Student: The target is a DUF1889 family protein from Pseudomonadota: MNLILEKSLDILSSVVNVSTGLAHPLDESKAKELFKALYKYGVPLKVDEVYSLAIERSWSDHHAKELSKIAEKIGNGRRVQIKYPRNWGEITVKRIIAELG

The starting antibody Fv, numbered sequentially along each chain, is: VH: DVQLQESGPSLVKPSQTLSLTCSVTGDSVTRRYWSWIRKFPGNRLEYMGFVYNKENIYYNPSLKSRISITRDTSKNQYYLDLNSVTTEDTATYYCANRSGQYWGQGTLVTVSA VL: DIVLTQSPATLSVTPGNSVSLSCRASQSVIIYLHWYQQKSHESPRLLIKYISTLESGIPSRFSGSGSGTDFTLSINSVETEDFGMYFCQQSLTEPYTFGGGTKLEIK

Co-folded model of the target and the binder:
């Protein structure tokens, strides 16, 4: 059951421009912040599921692969630097947990 | 382009198992969440369940004891098995990806003695 | 289970006129409300996802609005190809559920 991951990716998809991404690299800072919060709350970051959920949300193949690489690094306990140190990811995960009851 | 095609029997007897196949072309069955949806006479739609892998499967509780959804990555197919059918299971059965972007054409299954 | 109630059950319209179809949820579905069209002898077709996002390839005369529990599908200047069944669907929580449908027919 990956409801928290799924709803988190719904929110991420609404704030990251992934439909034009063949010409531009993925803006990774929001994704990194979100995945670190998910990891902190014990949500599994399975690479194949992250890729498939992104594809389901109309991400390009390229951006879905880049997203899954970020999930792999964070899910393996690797430290990843966040370019913009914000608490957006933690707030997002807390809201989703509260909504799911 | 992703295309889906249902196949299986059009007539099943009560108490038997309804078994359907969805053949997927244009994408790997491993890359999406895949669903079965049925439409009863009278235009009522029911979301039966979906499969991603063995650890990520959803079944509608109204069907939980009777339904199985599985996949075969080597054939690029996924399957519906519905046990102990009654005439109330007569419906058109659709395969689709979970977000509803791609659908098969639907197959009418009649449950009758 | 979240019950989706669609009204009216049948809507008769002359081509060229505009219509609105209602979907009400028994509890909030937040943004997780989608609209499908199904014509006779065809499979369902996704029109609108997440209340108001038009699916690729869907004509701009279709639009969605609403929030929480009350949602509307609008069709500006109905064309003859638009007649058929319309269903709302929620994906907030399992079991995913469909509304009972609205039949759009020629007046």
């Amino acid at each position: 059951m990956n409801l928290i991951l799924e709803k988190s990716l719904d929110i991420l998809s609404s704030v990251v421009n992934v439909s034009t991404g063949l010409a531009h690299p993925l803006d990774e800072s929001k994704a990194k912040e979100l995945f670190k919060a998910l990891y902190k709350y014990g949500v599994p970051l399975k690479v194949d599921e992250v890729y498939s959920l992104a594809i389901e949300r109309s991400w390009s193949d390229h951006h879905a692969k880049e997203l899954s690489k970020i999930a792999e690094k964070i899910g393996n306990g690797r430290r990843v630097q966040i370019k913009y140190p914000r608490n957006w990811g933690e707030i997002t995960v807390k809201r989703i947990i509260a909504e799911l009851g | 382009d992703v295309q889906l095609q249902e196949s299986g029997p059009s007539l099943v007897k009560p108490s038997q198992t309804l078994s359907l196949t969805c053949s997927v072309t244009g994408d790997s069955v491993t890359r999406r969440y895949w669903s079965w949806i049925r439409k009863f006479p009278g235009n009522r739609l029911e979301y039966m369940g979906f499969v991603y892998n063995k650890e990520n499967i959803y079944y509608n509780p109204s069907l939980k004891s009777r339904i199985s959804i599985t996949r075969d990555t080597s054939k690029n197919q996924y399957y519906l098995d519905l046990n102990s059918v009654t005439t109330e299971d007569t419906a058109t059965y659709y395969c689709a990806n979970r977000s509803g972007q791609y659908w098969g054409q639907g197959t009418l299954v009649t449950v009758s003695a | 289970d979240i019950v989706l109630t669609q009204s009216p059950a049948t809507l008769s319209v002359t081509p060229g006129n505009s219509v609105s179809l209602s979907c009400r949820a028994s509890q909030s579905v937040i943004i997780y409300l989608h609209w499908y069209q199904q014509k006779s002898h065809e499979s369902p077709r996704l029109l609108i996802k997440y209340i108001s996002t038009l699916e690729s390839g869907i004509p701009s005369r279709f639009s969605g609005s609403g929030s929480g529990t009350d949602f509307t599908l609008s069709i500006n200047s109905v064309e003859t190809e638009d007649f058929g069944m319309y269903f709302c669907q929620q994906s907030l929580t399992e079991p995913y559920t469909f509304g009972g449908g609205t039949k759009l027919e020629i007046k």

What is the site like?

Tutor: It is mostly helical and rich in acidic residues, including target E6, D10, D48, E49 and E56. The structures and binding changes we discuss are all predictions, not measurements.

Student: What happens with heavy R31→T in CDR-H1 together with heavy R98→N in CDR-H3?

Tutor: Predicted binding is far weaker. In the parent, our best design so far, heavy R31 contacts target Y51 and S52 and pairs with D61, while heavy R98 forms salt bridges with target E6 and E56. Removing both charges probably hurts, but the mutant has no reliable pose, and the effects cannot be separated.

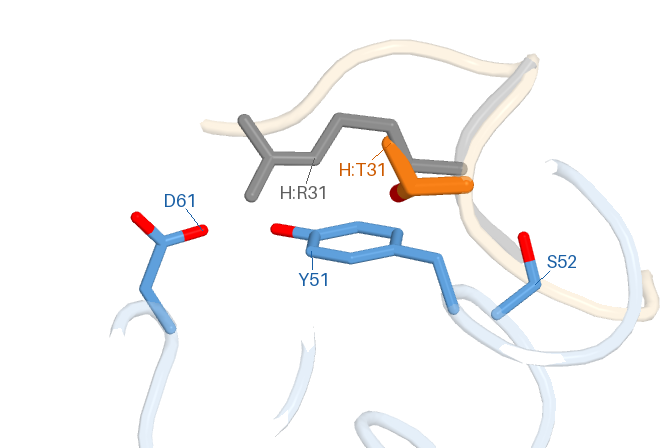
Heavy R31→T is overlaid on the parent's pose near target Y51, S52 and D61, with the old side chain gray, the new orange and the target blue. Dashes in these pictures mark polar contacts in a single prediction; only those that persist from model to model count as bonds in the text.

Student: And light Y32→H in CDR-L1?

Tutor: It is predicted to impair binding. The tyrosine lies against target K7 and D10 and hydrogen-bonds to D10. The smaller histidine may cover them less well, though its placement is uncertain.

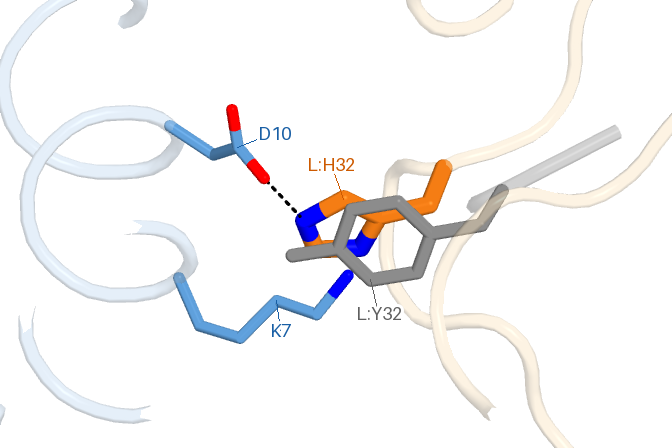
Light Y32→H is shown with target K7 and D10.

Student: What about heavy S99→K in CDR-H3?

Tutor: The modelled interaction gets much weaker. Serine sits against target E56, where lysine may be too bulky despite its complementary charge. No dependable pose is available to confirm that.

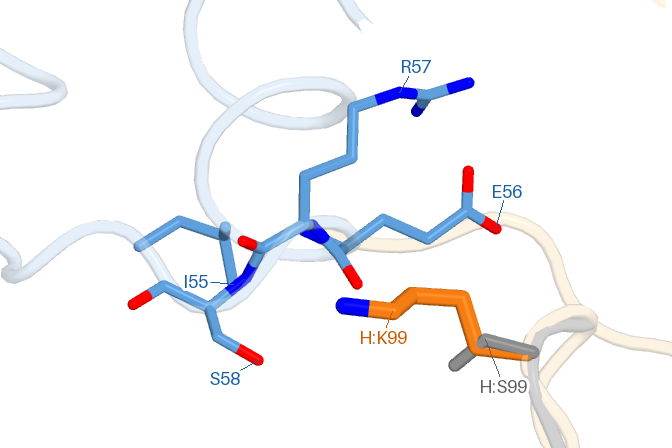
Heavy S99→K is overlaid on the parent's pose near target I55, E56, R57 and S58.

Student: How does heavy R98→D fare?

Tutor: It is predicted to be very damaging. The mutant's geometry is unclear, but an acid replaces the positive partner of target E6 and E56, plausibly turning attraction into repulsion.

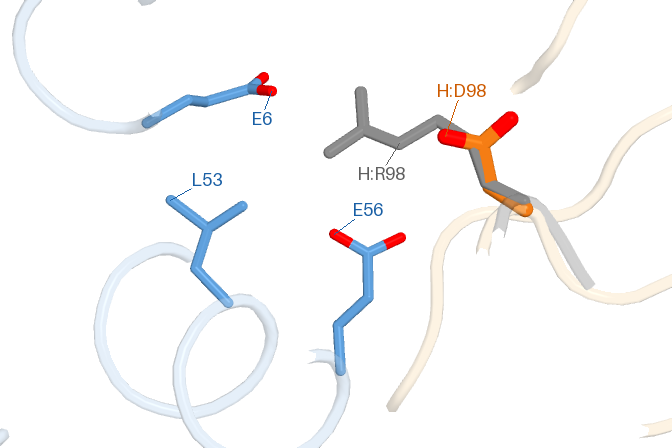
Heavy R98→D is overlaid on the parent's pose near target E6, L53 and E56.

Student: And heavy Y52→A in CDR-H2?

Tutor: This mutant is predicted to bind far worse. Tyrosine spans target D48, E49 and S52, hydrogen-bonding to S52 and the D48 backbone. The new pose is unresolved, but alanine has neither the ring nor the hydroxyl for those jobs.

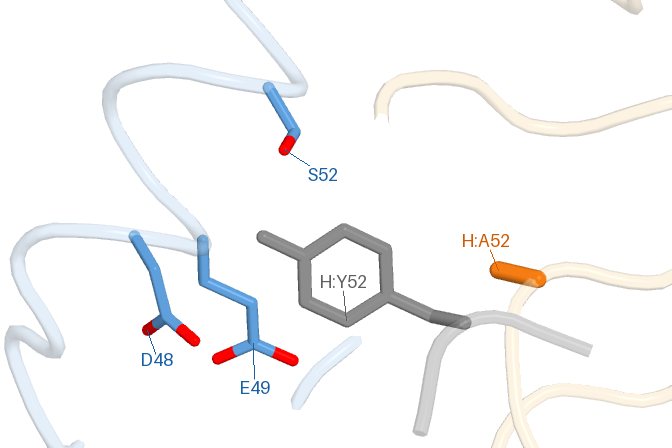
Heavy Y52→A appears with target D48, E49 and S52.

Student: What does light Y50→N do in CDR-L2?

Tutor: Predicted binding is much weaker. Tyrosine hydrogen-bonds to target D10. Asparagine can also donate hydrogen bonds but may be too short here; its position cannot be assigned reliably.

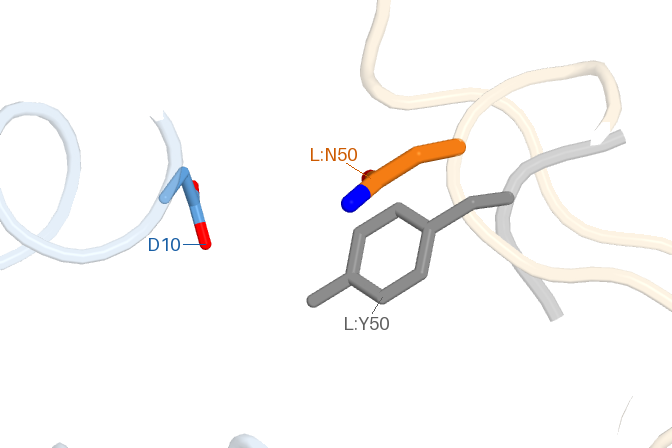
Light Y50→N is drawn with target D10.

Student: What about light I30→R in CDR-L1?

Tutor: It is predicted to improve binding. Isoleucine only grazes target E99, whereas the longer, positive arginine forms a salt bridge with it. That may explain the gain, although light S91 loses its backbone hydrogen bond to target K7. This mutant becomes the parent.

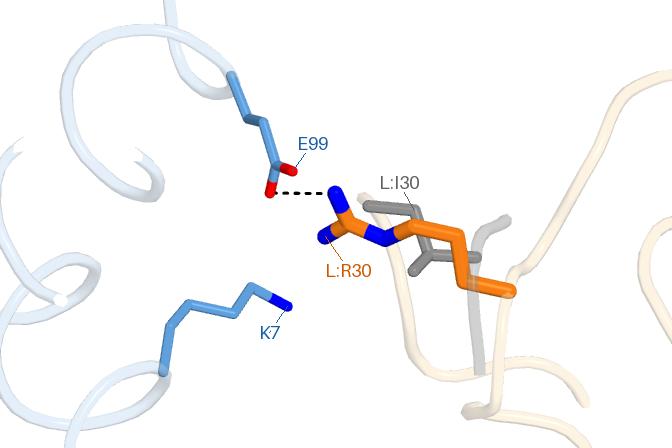
Light I30→R is shown with target K7 and E99.

Student: And heavy R98→Y?

Tutor: The modelled interaction gets far weaker, with no trustworthy pose. Tyrosine is large but cannot form salt bridges with target E6 and E56. Every replacement here removes the positive charge, suggesting that size alone is insufficient.

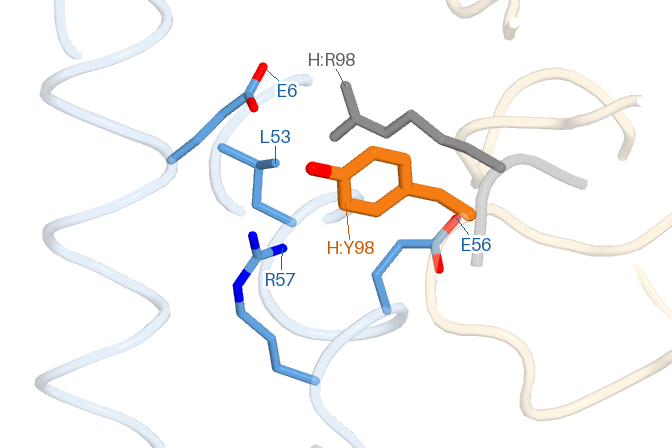
Heavy R98→Y appears with target E6, L53, E56 and R57.

Student: How about heavy R31→K with heavy Y33→H, both in CDR-H1?

Tutor: The pair is predicted to impair binding severely. The arginine hydrogen-bonds to target Y51 and rests against it, while the tyrosine covers target L53. Lysine keeps the charge but lacks arginine's flat tip, and histidine is less hydrophobic than tyrosine. Either could matter, and the new contacts are uncertain.

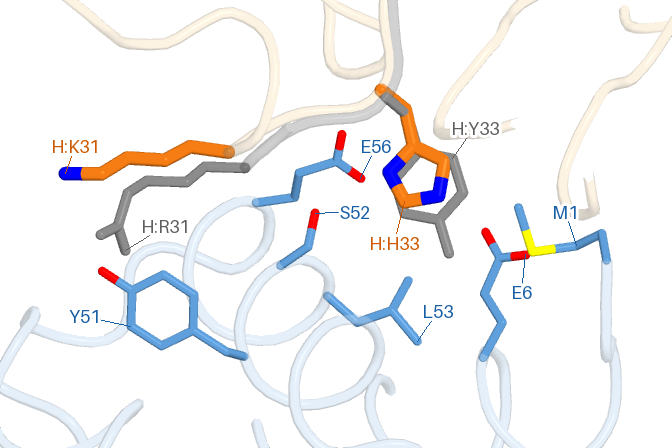
Heavy R31→K and Y33→H are shown with target Y51, S52 and L53.

Student: What happens with heavy N56→D in CDR-H2?

Tutor: It is predicted to bind much worse. Asparagine just brushes target E49, so an acid here might be repelled. Without a reliable pose, that remains an inference.

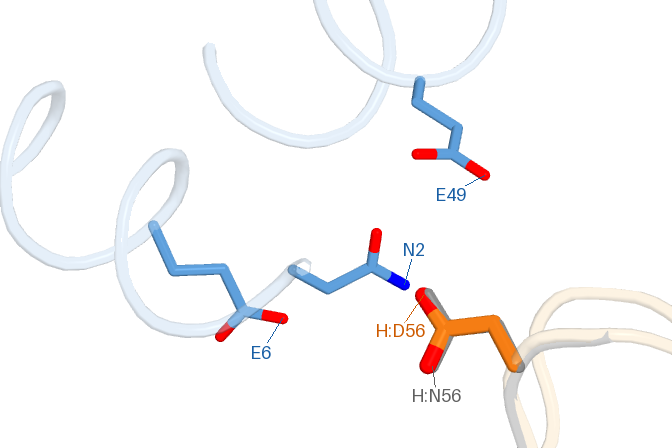
Heavy N56→D is overlaid on the parent's pose near target N2, E6 and E49.

Student: And light Y96→R in CDR-L3?

Tutor: This replacement is predicted to be advantageous and is carried forward. Neither residue touches the target steadily, so direct contacts do not explain it. Elsewhere, heavy Y52 gains packing against target D48, and light S91 recovers its bond to target K7. Extra positive charge may also suit this acidic surface.

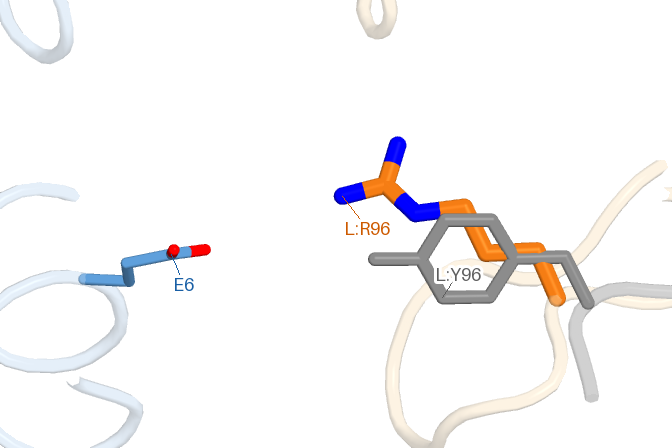
Light Y96→R is drawn with target E6.

Student: What about heavy Y58→G in CDR-H2 with heavy S99→D?

Tutor: Predicted binding is weaker. Glycine gives up most of the tyrosine's contact with target M1. Aspartate still lies against target E56, but now brings like charges together. Either replacement, or both, could be responsible.

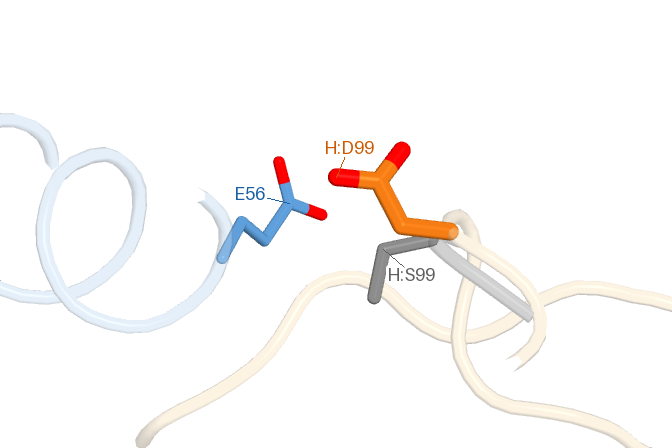
Heavy S99→D appears with target E56.

Student: How does light E94→L fare in CDR-L3?

Tutor: It is predicted to be tolerated, with binding about the same, so the parent stays. Both side chains rest against target M1, suggesting that this contact needs no charge.

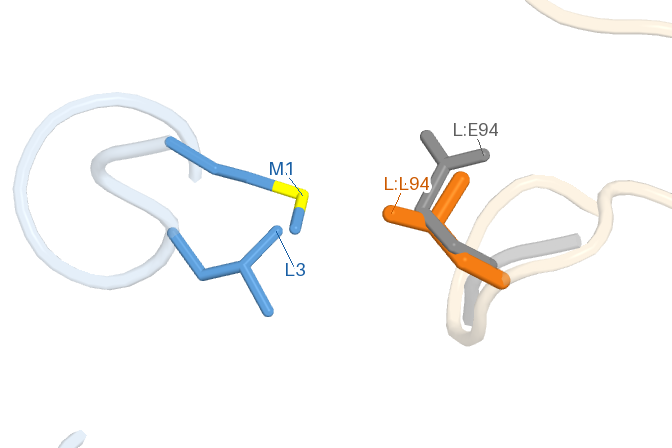
Light E94→L is shown with target M1 and L3.

Student: And light R30→I, restoring the starting residue?

Tutor: Predicted binding is essentially unchanged, and the parent keeps arginine. The salt bridge to target E99 gives way to a glancing contact at no clear cost. Its earlier benefit may therefore depend on the surrounding sequence, which now includes light R96.

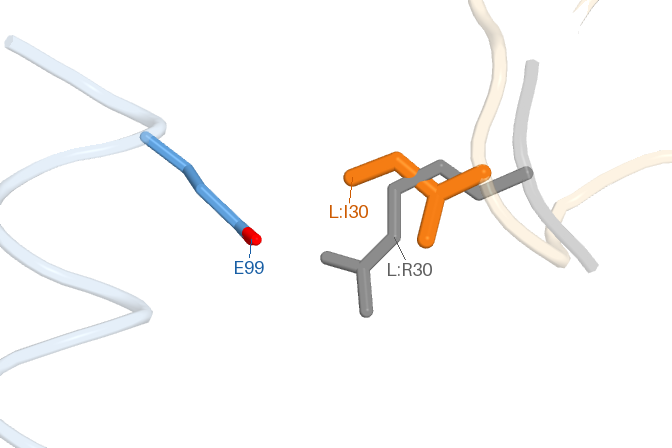
Light R30→I is drawn with target E99.

Student: What do heavy Y52→R and light Y32→F do together?

Tutor: They are predicted to be highly damaging. Arginine forms a salt bridge with target D48 and still contacts S52, but loses the D48 backbone bond and the packing against D48 and E49. Phenylalanine retains packing and reaches target I11, but cannot hydrogen-bond to D10. Light R96 also ends up near the like-charged target K7, and light E94 leaves target M1. The new bridge apparently cannot offset all this, though neither replacement can be singled out.

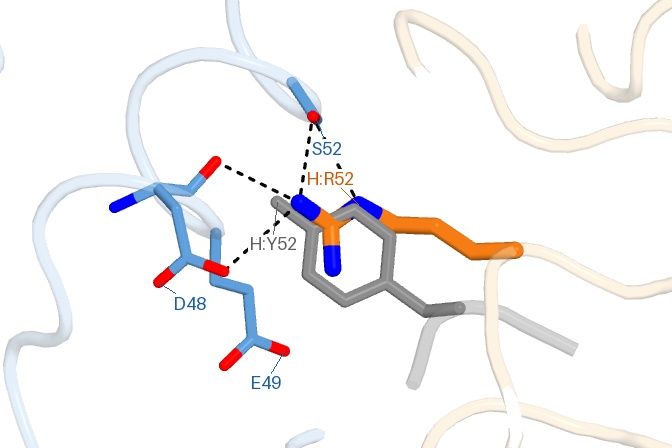
Heavy Y52→R appears with target D48, E49 and S52.

Student: What about heavy I57→T in CDR-H2 with light T93→G in CDR-L3?

Tutor: The modelled interaction gets stronger, making this the parent. Neither position contacts the target steadily, before or after. However, CDR-H3 engages target E56 more closely: heavy N97 adds packing, and heavy R98 and S99 add hydrogen bonds involving backbone atoms. The loops may settle differently, through either replacement or both.

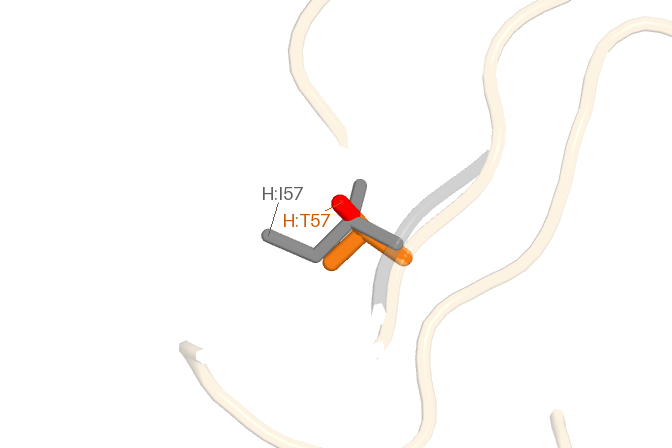
Heavy I57→T is shown with no target residue close enough to draw.

Student: And heavy Y52→L?

Tutor: It is predicted to bind worse. Leucine still touches target E49 and S52 but loses the tyrosine's hydrogen bonds and D48 packing. Heavy N53, N56 and R98 gain contacts, while heavy R32 and N97 lose interactions with target E56. Hydrophobic bulk seems only a partial substitute for tyrosine.

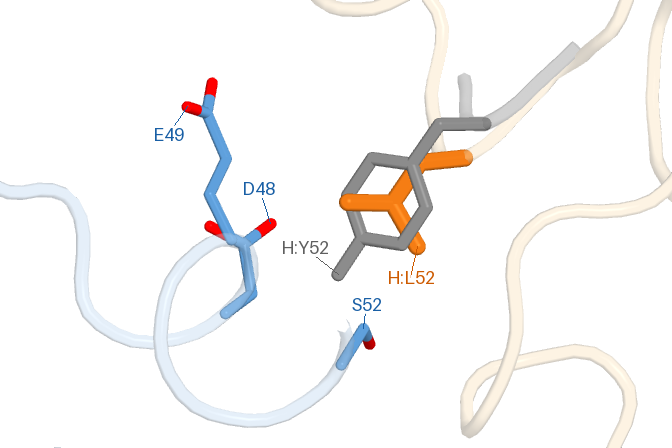
Heavy Y52→L is drawn with target D48, E49 and S52.

Student: How about heavy N56→S?

Tutor: It is predicted to impair binding. In this parent, asparagine hydrogen-bonds to target E49; the shorter serine merely skims E49 and M1. Heavy N97 and S99 also lose some contact with target E56. Taken with the aspartate mutant, this suggests that both reach and neutrality matter.

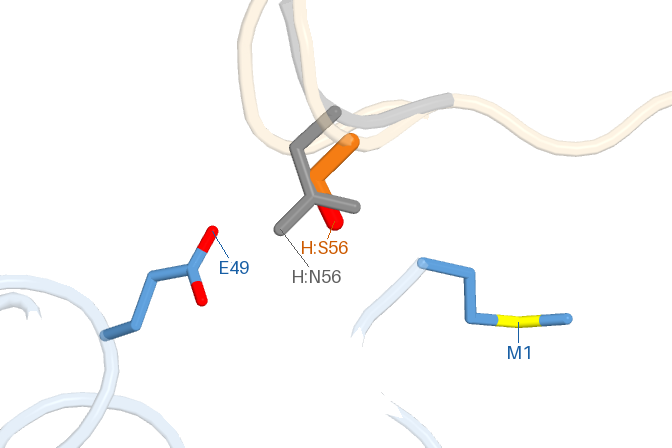
Heavy N56→S appears with target M1 and E49.

Student: Which design comes out best overall?

Tutor: The one carrying heavy I57→T and light I30→R, T93→G and Y96→R. It is predicted to bind far better than the start, with moderate confidence in the modelled interface. Its sequence is: VH: DVQLQESGPSLVKPSQTLSLTCSVTGDSVTRRYWSWIRKFPGNRLEYMGFVYNKENTYYNPSLKSRISITRDTSKNQYYLDLNSVTTEDTATYYCANRSGQYWGQGTLVTVSA VL: DIVLTQSPATLSVTPGNSVSLSCRASQSVRIYLHWYQQKSHESPRLLIKYISTLESGIPSRFSGSGSGTDFTLSINSVETEDFGMYFCQQSLGEPRTFGGGTKLEIK

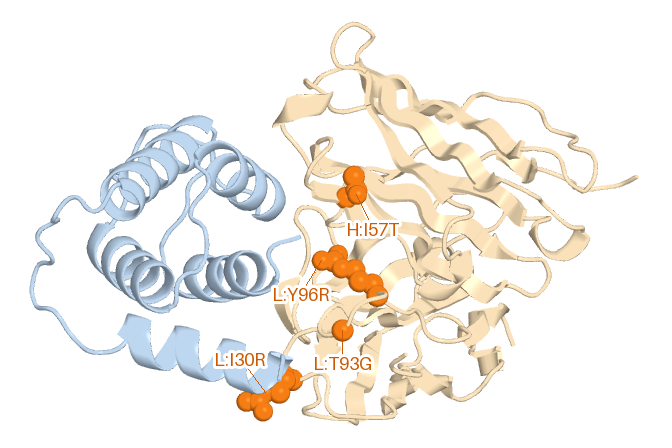
The final complex shows the target in pale blue, the binder in pale orange and side chains differing from the start as orange spheres.

Student: So what does this target want from a binder?

Tutor: The predictions favor arginine at heavy 98, near target E6 and E56, and tyrosines that combine packing with hydrogen bonding: heavy Y52 at target D48 and S52, and light Y50 at target D10. They also favor keeping light Y32 against target K7 and D10, a small neutral serine at heavy 99, and asparagine at heavy 56. Heavy R31, Y33 and Y58 look worth retaining, though that evidence comes only from paired replacements.

Predicted gains come from outside those anchors: arginine at light 96 and, less consistently, light 30, plus heavy T57 with light G93. Light 94 accepts glutamate or leucine. The predictions disfavor placing acids beside target acids, shrinking the contact tyrosines, or assuming that positive charge helps everywhere on an acidic surface.